The target is the amidase enhancer from a Veillonellaceae bacterium.

Target sequence: MTRGEIATYQGKAINSWFHASAGGITAMAKEGLDYKKEEPPYIKSVQSPDDLAPDDVKNWTVTFTKAEIMDVLAKQGQKVGSIDSFAIGNKGPSGRATTFVINNDISVSAPEMRLGLGSTELKSMLLDKVEVKGETVVFTGKGYGHGVGMSQWGANKMATEGKRPEDIVAHYFKDVIIEKRWQ

Starting minibinder sequence: MSEEEKRKLKVREKMLRIYRILWSSIKEEEGEDWDDDPGPPGEQIINFREFFEKVYGPEHSDFYELFIKIFEN

Predicted complex (target, then binder):
Amino acid sequence: MTRGEIATYQGKAINSWFHASAGGITAMAKEGLDYKKEEPPYIKSVQSPDDLAPDDVKNWTVTFTKAEIMDVLAKQGQKVGSIDSFAIGNKGPSGRATTFVINNDISVSAPEMRLGLGSTELKSMLLDKVEVKGETVVFTGKGYGHGVGMSQWGANKMATEGKRPEDIVAHYFKDVIIEKRWQ
Amino acid sequence: MSEEEKRKLKVREKMLRIYRILWSSIKEEEGEDWDDDPGPPGEQIINFREFFEKVYGPEHSDFYELFIKIFEN
Repeated sequence: MTRGEIATYQGKAINSWFHASAGGITAMAKEGLDYKKEEPPYIKSVQSPDDLAPDDVKNWTVTFTKAEIMDVLAKQGQKVGSIDSFAIGNKGPSGRATTFVINNDISVSAPEMRLGLGSTELKSMLLDKVEVKGETVVFTGKGYGHGVGMSQWGANKMATEGKRPEDIVAHYFKDVIIEKRWQ
Repeated sequence: MSEEEKRKLKVREKMLRIYRILWSSIKEEEGEDWDDDPGPPGEQIINFREFFEKVYGPEHSDFYELFIKIFEN
């Protein structure tokens, strides 16, 4: 039986999540993934050197119609007759939105709204601004992906600076080492 | 090959090793709840393609193909 190298915490394999860009700071698992279990002890929120990411990943703006948002809400069991306000509700430790509040009343999961609206368009929940403009809602933010674990652009920057894979893994995951499995 | 090309290949090798390690770790871990970001480590296959095209260029398409095979096996 052949074993490759794996990342471990106290001898056990980890949920080694990664994403395109953290927008400068990584997320805790509950915050970025709406993770339902206890926060894994090896997940941490750290600064990430994502400055080599493309401009439209570092800073982006996307617009959705109120109709598109209402369709997503309906599919999630939330029927609203109008969108009069749409704001960030709660934030997590990295500053990512964890909820949106609609009409000062309905609270919905921000990660679930991201997936429902399209994760390649609404690139992250690390938002600078959410604004209702006429019949649209405009999102401005940073990064691309859920933000948990390793940033691909951050890791690439560290690799260009001469960091070893072991150093990069230790930067993004707490108390995690690379183990070589043997038979 | 130029010094720049040598440096890019070293970065490529480091990143391949990291991706293999992270993917192998997920396959061994018995977690059941990554439904919110389905698929191999990371968000979506599209993100991997965009990343590889920006970092390595289209001339390294074999690197992208090798990367995808890590997640398929």

All structures and binding effects here are computed estimates, and it would take experiments to confirm them.

## Candidate 1

The binder swaps are R17→H, I18→E and F51→Y. R17 forms salt bridges with target E5 and E166, I18 nestles among target M150, P165 and I168, and F51 lies against target Q152, W153 and N156.

The trio is predicted to weaken binding drastically, so the starting design remains the incumbent. The variant cannot be placed reliably on the target. I suspect the charge in I18's hydrophobic patch, though no swap is isolated.

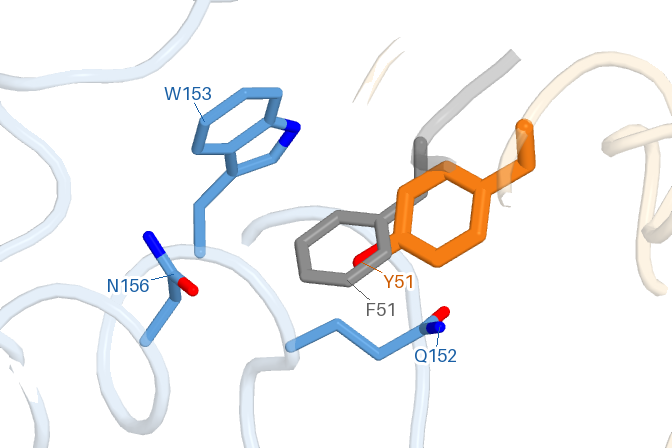
F51→Y overlaid on the earlier pose near target Q152, W153 and N156, with the old side chain gray, the new one orange and target residues blue. In every panel, a dashed line is a polar contact in that particular model; the text goes by what most predictions agree on, which may be fewer bonds.

## Candidate 2

Next come E28→D, P41→K and F48→Y. E28 touches target A13 and pairs with target R181, P41 has no lasting partner, and F48 meets target F18 and Q152.

Flagging this set as probably indistinguishable from the incumbent in predicted binding; it is not kept. The pose shifts and none of the new residues holds a contact, which suggests the old contacts are dispensable.

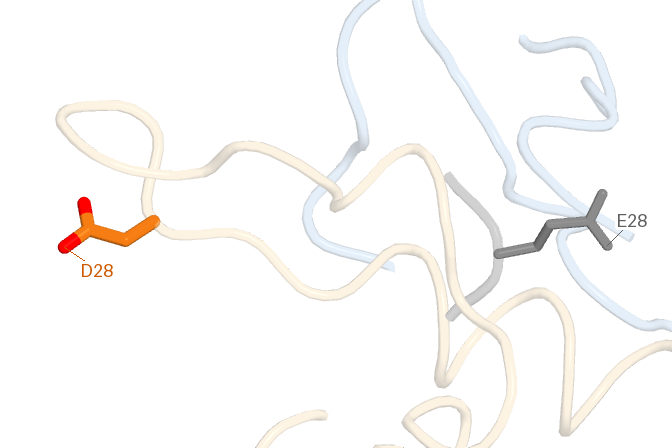
E28→D, with the old binder overlaid on the new pose and no target residue near enough to draw.

## Candidate 3

This one combines Y19→H, S24→N and E29→V. Y19 touches target F18 and M150 and hydrogen-bonds to target Q152. S24 grazes target E5 and I6, while E29 lies along target A13, I14 and N15.

The variant probably binds more strongly, going by the prediction, and becomes the incumbent. H19 keeps the Q152 bond, N24 bonds to the E5 backbone, and V29 covers the same loop without a charge. Binder E43, I46 and N47 also gain interactions with target S119, T120 and A20, respectively. The added hydrogen bonds may help, but the credit belongs to the set.

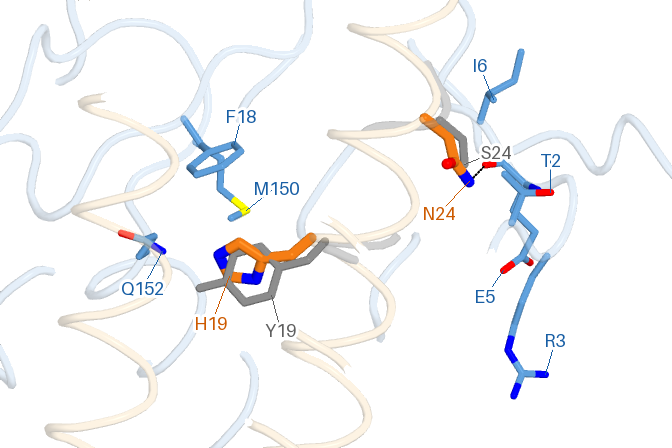
Y19→H and S24→N, with target E5, I6, F18, M150 and Q152.

## Candidate 4

The swaps are M15→S, L22→R and N24→L. M15 rests against target A155 and N156, L22 sits among target S16, F18 and M150, and N24 bonds to the target's E5 backbone.

Versus the incumbent, this set is predicted to bind far worse and is dropped. No trustworthy bound structure emerges. A plausible cause is arginine at 22, since burying a charge in a largely nonpolar pocket is expensive.

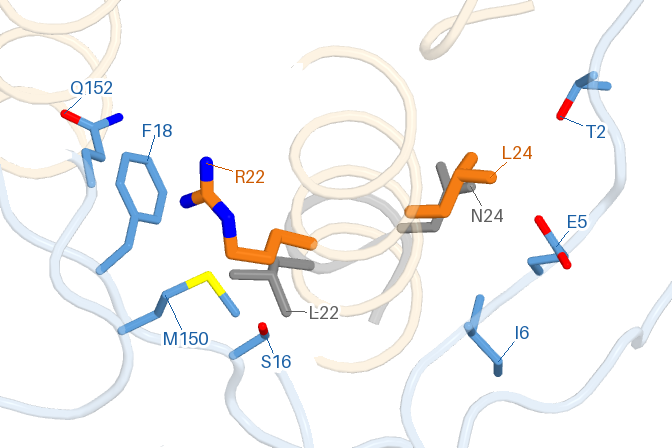
L22→R and N24→L, with target E5, I6, S16, F18 and M150.

## Candidate 5

Here we have I18→P, L22→V and I46→V. I18 and L22 both lean on target M150 and its neighbors, and I46 touches target T120.

Next to the incumbent, the variant is expected to bind the target much worse, and it is discarded. Its placement is too uncertain to read contacts from. Proline lacks the backbone NH that a helix needs, so P18 may distort the binder's first helix.

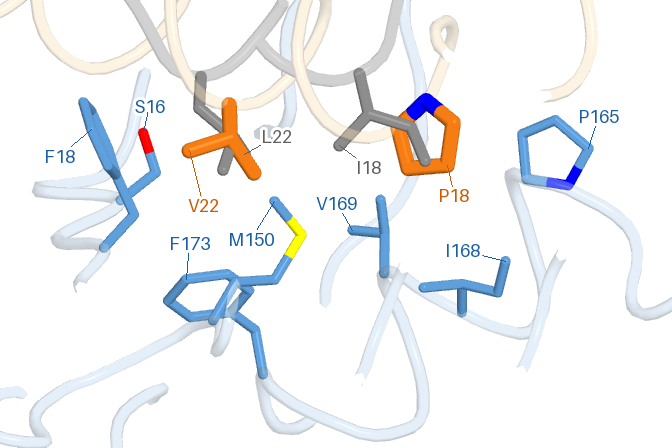
L22→V and I18→P, with target F18, M150, P165, I168 and F173.

## Candidate 6

This candidate carries R17→W, S25→D and E30→R. R17 pairs with target E5 and E166, S25 bonds to the target's A7 backbone, and E30 bonds to target N15.

These swaps sharply weaken predicted binding, and the incumbent stays. W17 bonds to E5 but forms no salt bridges, R30 loses N15, and D25 tucks against target I6, A7 and S16. Despite its hydrogen bonds to the target backbone, D25 may pay heavily for shedding water there.

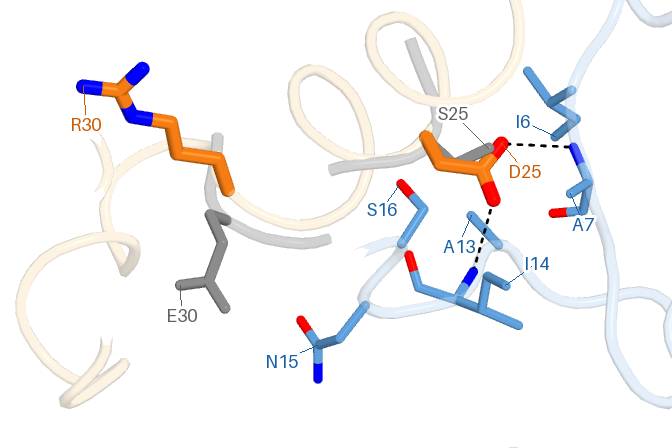
S25→D and E30→R, with target I6, A7, I14, N15 and S16.

## Candidate 7

Now consider V29→Y, P40→A and N73→L. V29 covers target A13 through N15, P40 touches target L115, and N73 has no regular contact.

Flagging these three as probably level with the incumbent in modelled binding; they are not carried forward. Y29 still meets I14 and N15, A40 only skims the target, and L73 stays unengaged. Position 29 seems to have room for a ring, with no evident reward.

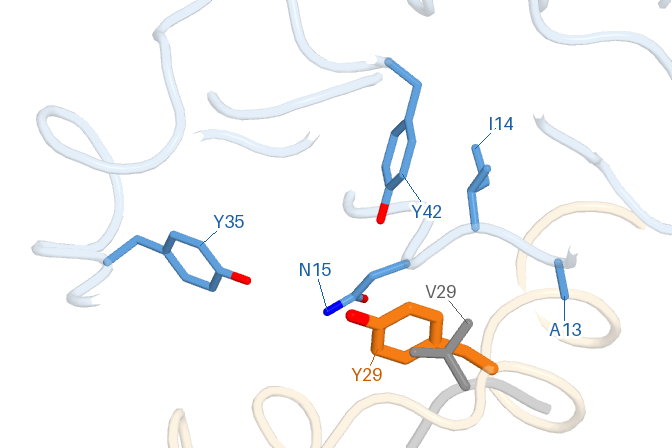
V29→Y, with target A13, I14, N15, Y35 and Y42.

## Candidate 8

Q44→M, F48→T and K54→R all fall in the binder's second helix. Q44 lies against target W17 and F18, bonding to the F18 backbone and target H146. F48 now only brushes target F18 and Q152, and K54 touches target P54 and W153.

The variant is predicted to bind more strongly and takes over as incumbent. M44 keeps both aromatic neighbors without the hydrogen bonds, T48 bonds to Q152, and R54 adds a salt bridge to target D56. Each looks chemically well matched, though their contributions cannot be separated. Binder N24 loses its bond to target E5, so that bond appears optional.

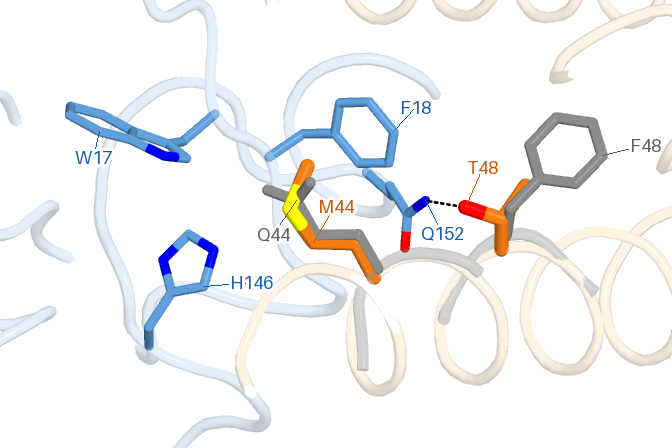
Q44→M and F48→T, with target W17, F18, H146 and Q152.

## Candidate 9

The swaps are I26→Q, N47→S and F63→T. I26 spans target N15, S16 and W17, N47 bonds to the target's A20 backbone, and F63 makes no lasting target contact.

Versus the incumbent, this combination is computed to bind worse and is set aside. Q26 loses W17, S47 bonds to target Q152 instead, and binder E30 lets go of N15. Poorer coverage of that loop may be responsible, or T63 may loosen the binder's own fold.

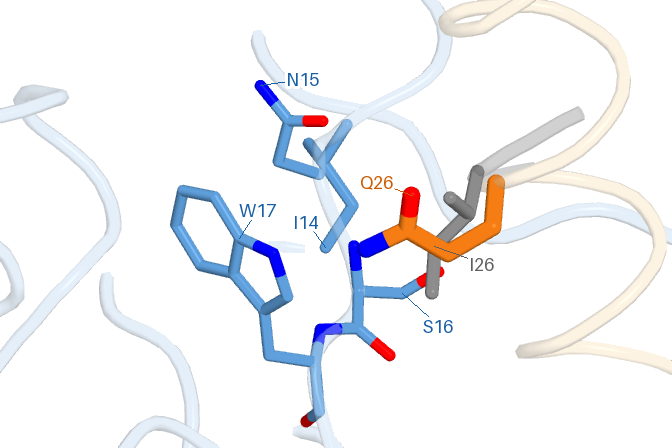
I26→Q, with target I14, N15, S16 and W17.

## Candidate 10

Next are L22→S, I46→Y and Y56→L. L22 fills the pocket formed by target S16, F18, M150 and F173, I46 meets target T120, and Y56 bonds to target N156.

Next to the incumbent, the variant is predicted to bind the target worse, so nothing changes. S22 retains F18 and a backbone bond to S16 but cannot reach M150 or F173, while Y46 and L56 disengage. An underfilled pocket is a likely contributor.

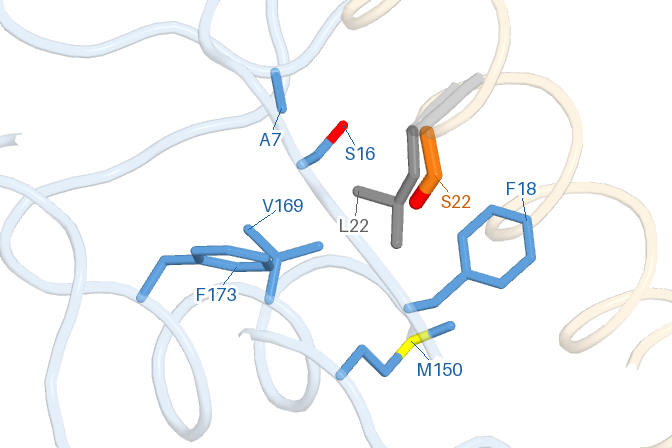
L22→S, with target S16, F18, M150 and F173.

## Candidate 11

This set is I21→N, G39→V and Y56→Q. I21 lies across the target's strand residues E5, I6, A7 and I178. G39 grazes target L115, and Y56 bonds to target N156.

The swaps are expected to weaken binding and are not kept. N21 bonds to E5 but gives up I6 and A7, V39 remains marginal, and Q56 loses N156. The new hydrogen bond apparently does not repay those losses.

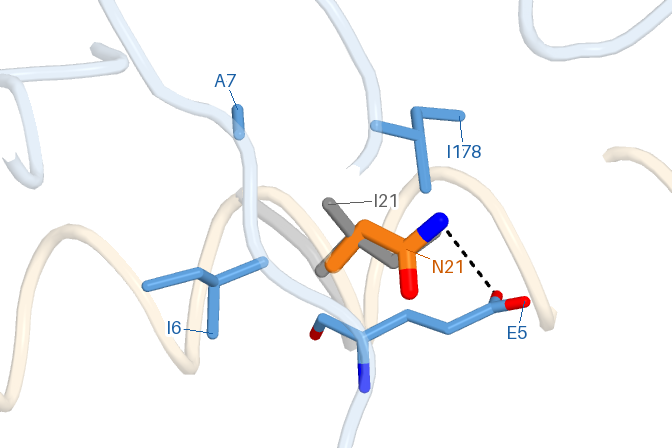
I21→N, with target E5, I6, A7 and I178.

## Candidate 12

R17→L, E28→K and E30→R all alter charge. R17 pairs with target E5 and E166, E28 pairs with target R181, and E30 bonds to target N15.

Flagging this one as probably no different in predicted binding; the incumbent holds. The salt bridges vanish, although K28 still touches target A13 and R30 bonds to N15. Those bridges may be worth little, or new hydrogen bonds from binder N24, S25 and I26 may compensate. This also points toward D25 or the bulky W17 as the trouble in candidate 6.

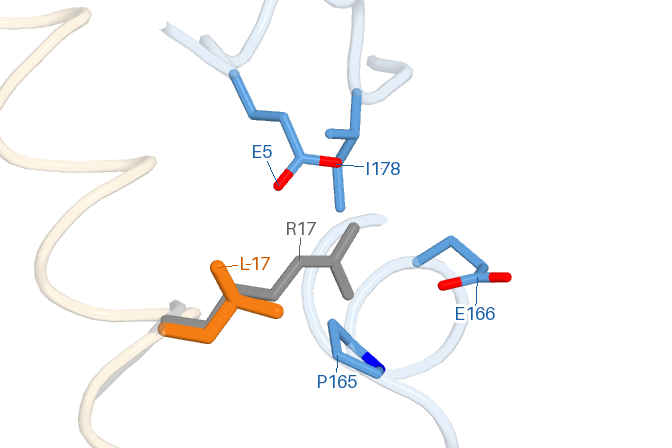
R17→L, with target E5, P165, E166 and I178.

## Candidate 13

I26→Q and N47→S return, now with E28→I. I26 covers target N15 through W17, N47 bonds to the target's A20 backbone, and E28 engages target A13 and R181.

The variant probably binds far less strongly, as modelled, and is dropped. I28 reaches target I6 and W182, but the W17 contact and A20 bond disappear again, and binder W23 leaves target F18. The echo of candidate 9 implicates the shared pair, though the contacts do not clearly explain the larger fall.

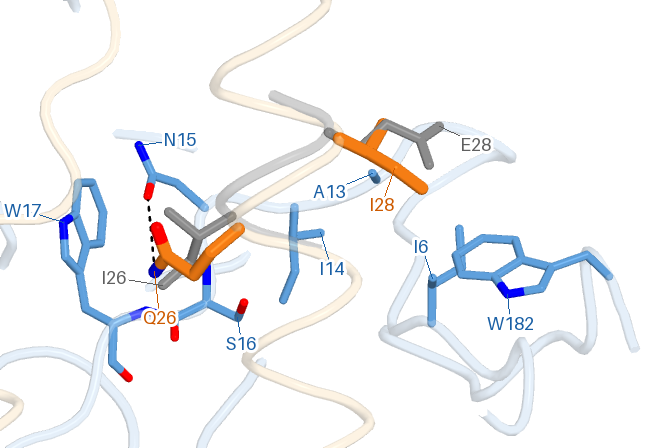
I26→Q and E28→I, with target I6, A13, N15, S16, W17 and W182.

## Candidate 14

Here E28→I joins M44→E and N47→A. E28 pairs with target R181, M44 rests against target W17 and F18, and N47 bonds to the target's A20 backbone.

Versus the incumbent, the set is expected to bind worse and is passed over. I28 again reaches target I6 and W182, E44 bonds to the F18 backbone but loses W17, and A47 has no side-chain hydrogen bond to offer. Both that missing bond and a charge beside aromatic rings could hurt.

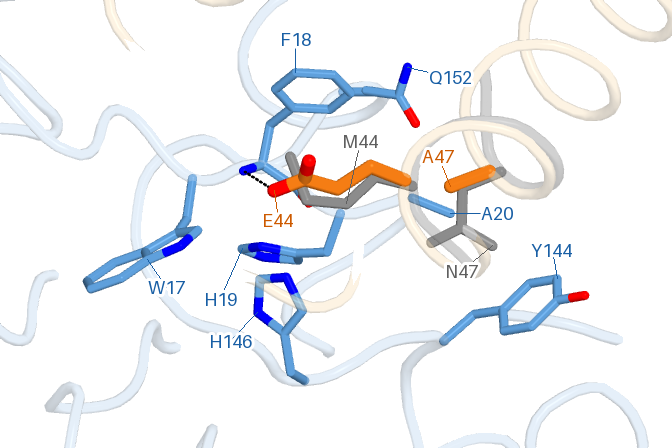
N47→A and M44→E, with target W17, F18, H19 and A20.

## Candidate 15

The swaps are M15→A, V29→A and T48→I. M15 touches target A155 and N156, V29 follows target A13 through N15, and T48 bonds to target Q152.

Next to the incumbent, this variant is computed to bind the target worse and is not adopted. Binder A15 falls out of contact, A29 keeps its partners, and I48 trades the Q152 bond for contact with target F18. Binder E43 and N47 also lose bonds to the target backbone. Positions 15 and 48 look likelier culprits than 29.

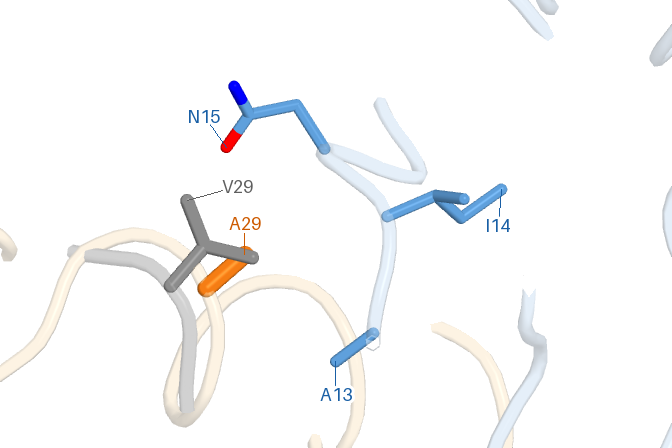
V29→A, with target A13, I14 and N15.

## Candidate 16

This candidate has L22→F, N24→G and E30→L. L22 occupies the pocket by target F18 and M150, N24 makes only glancing contact, and E30 bonds to target N15.

Together they weaken predicted binding, leaving the incumbent in place. F22 additionally reaches target A7 and V169, but G24 and L30 hardly engage, and binder I26 and V29 lose N15. The larger ring may push the helix off that loop, or glycine may destabilize the helix.

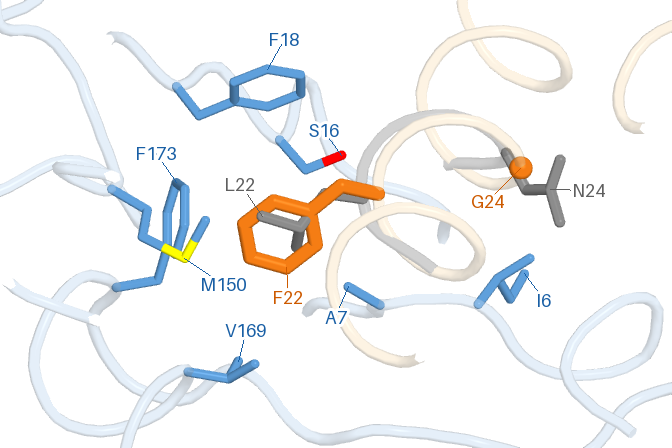
L22→F and N24→G, with target A7, S16, F18, M150, V169 and F173.

## What the target wants

The best design is candidate 8, carrying Y19→H, S24→N, E29→V, Q44→M, F48→T and K54→R. Its interface is modelled with confidence, and it is predicted to bind far better than the start.

Final sequence: MSEEEKRKLKVREKMLRIHRILWNSIKEVEGEDWDDDPGPPGEMIINTREFFERVYGPEHSDFYELFIKIFEN

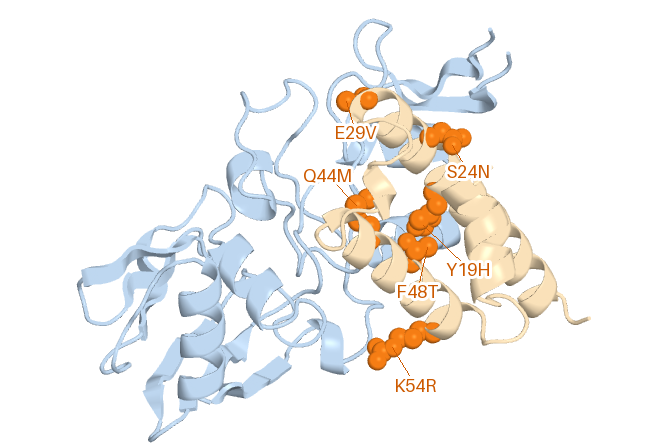
The whole final complex, with the target pale blue, the binder pale orange and side chains that differ from the start as orange spheres.

The swaps come in groups, so preferences at single positions are inferences. On the binder's first helix, the predictions favor a hydrophobic face of M15, I18, I21, L22 and I26, covering the target's M150 pocket, the adjoining strands and the loop around W17. Leucine looks best at 22, since every candidate with a smaller, larger or charged replacement fares worse.

On the second helix, the predictions favor a nonpolar M44 against target W17 and F18, and R54 beside target D56. Hydrogen-bonding side chains complete the fit: binder H19 and T48 to target Q152, N47 to the target's A20 backbone, and Y56 to target N156.

Binder positions 17, 28, 29 and 30 tolerate some changes, even at the cost of salt bridges. The predictions argue against charges at 18, 22, 25 and 44, polar replacements at 21 and 26, shorter side chains at 15 and 47, and proline or glycine within the first helix.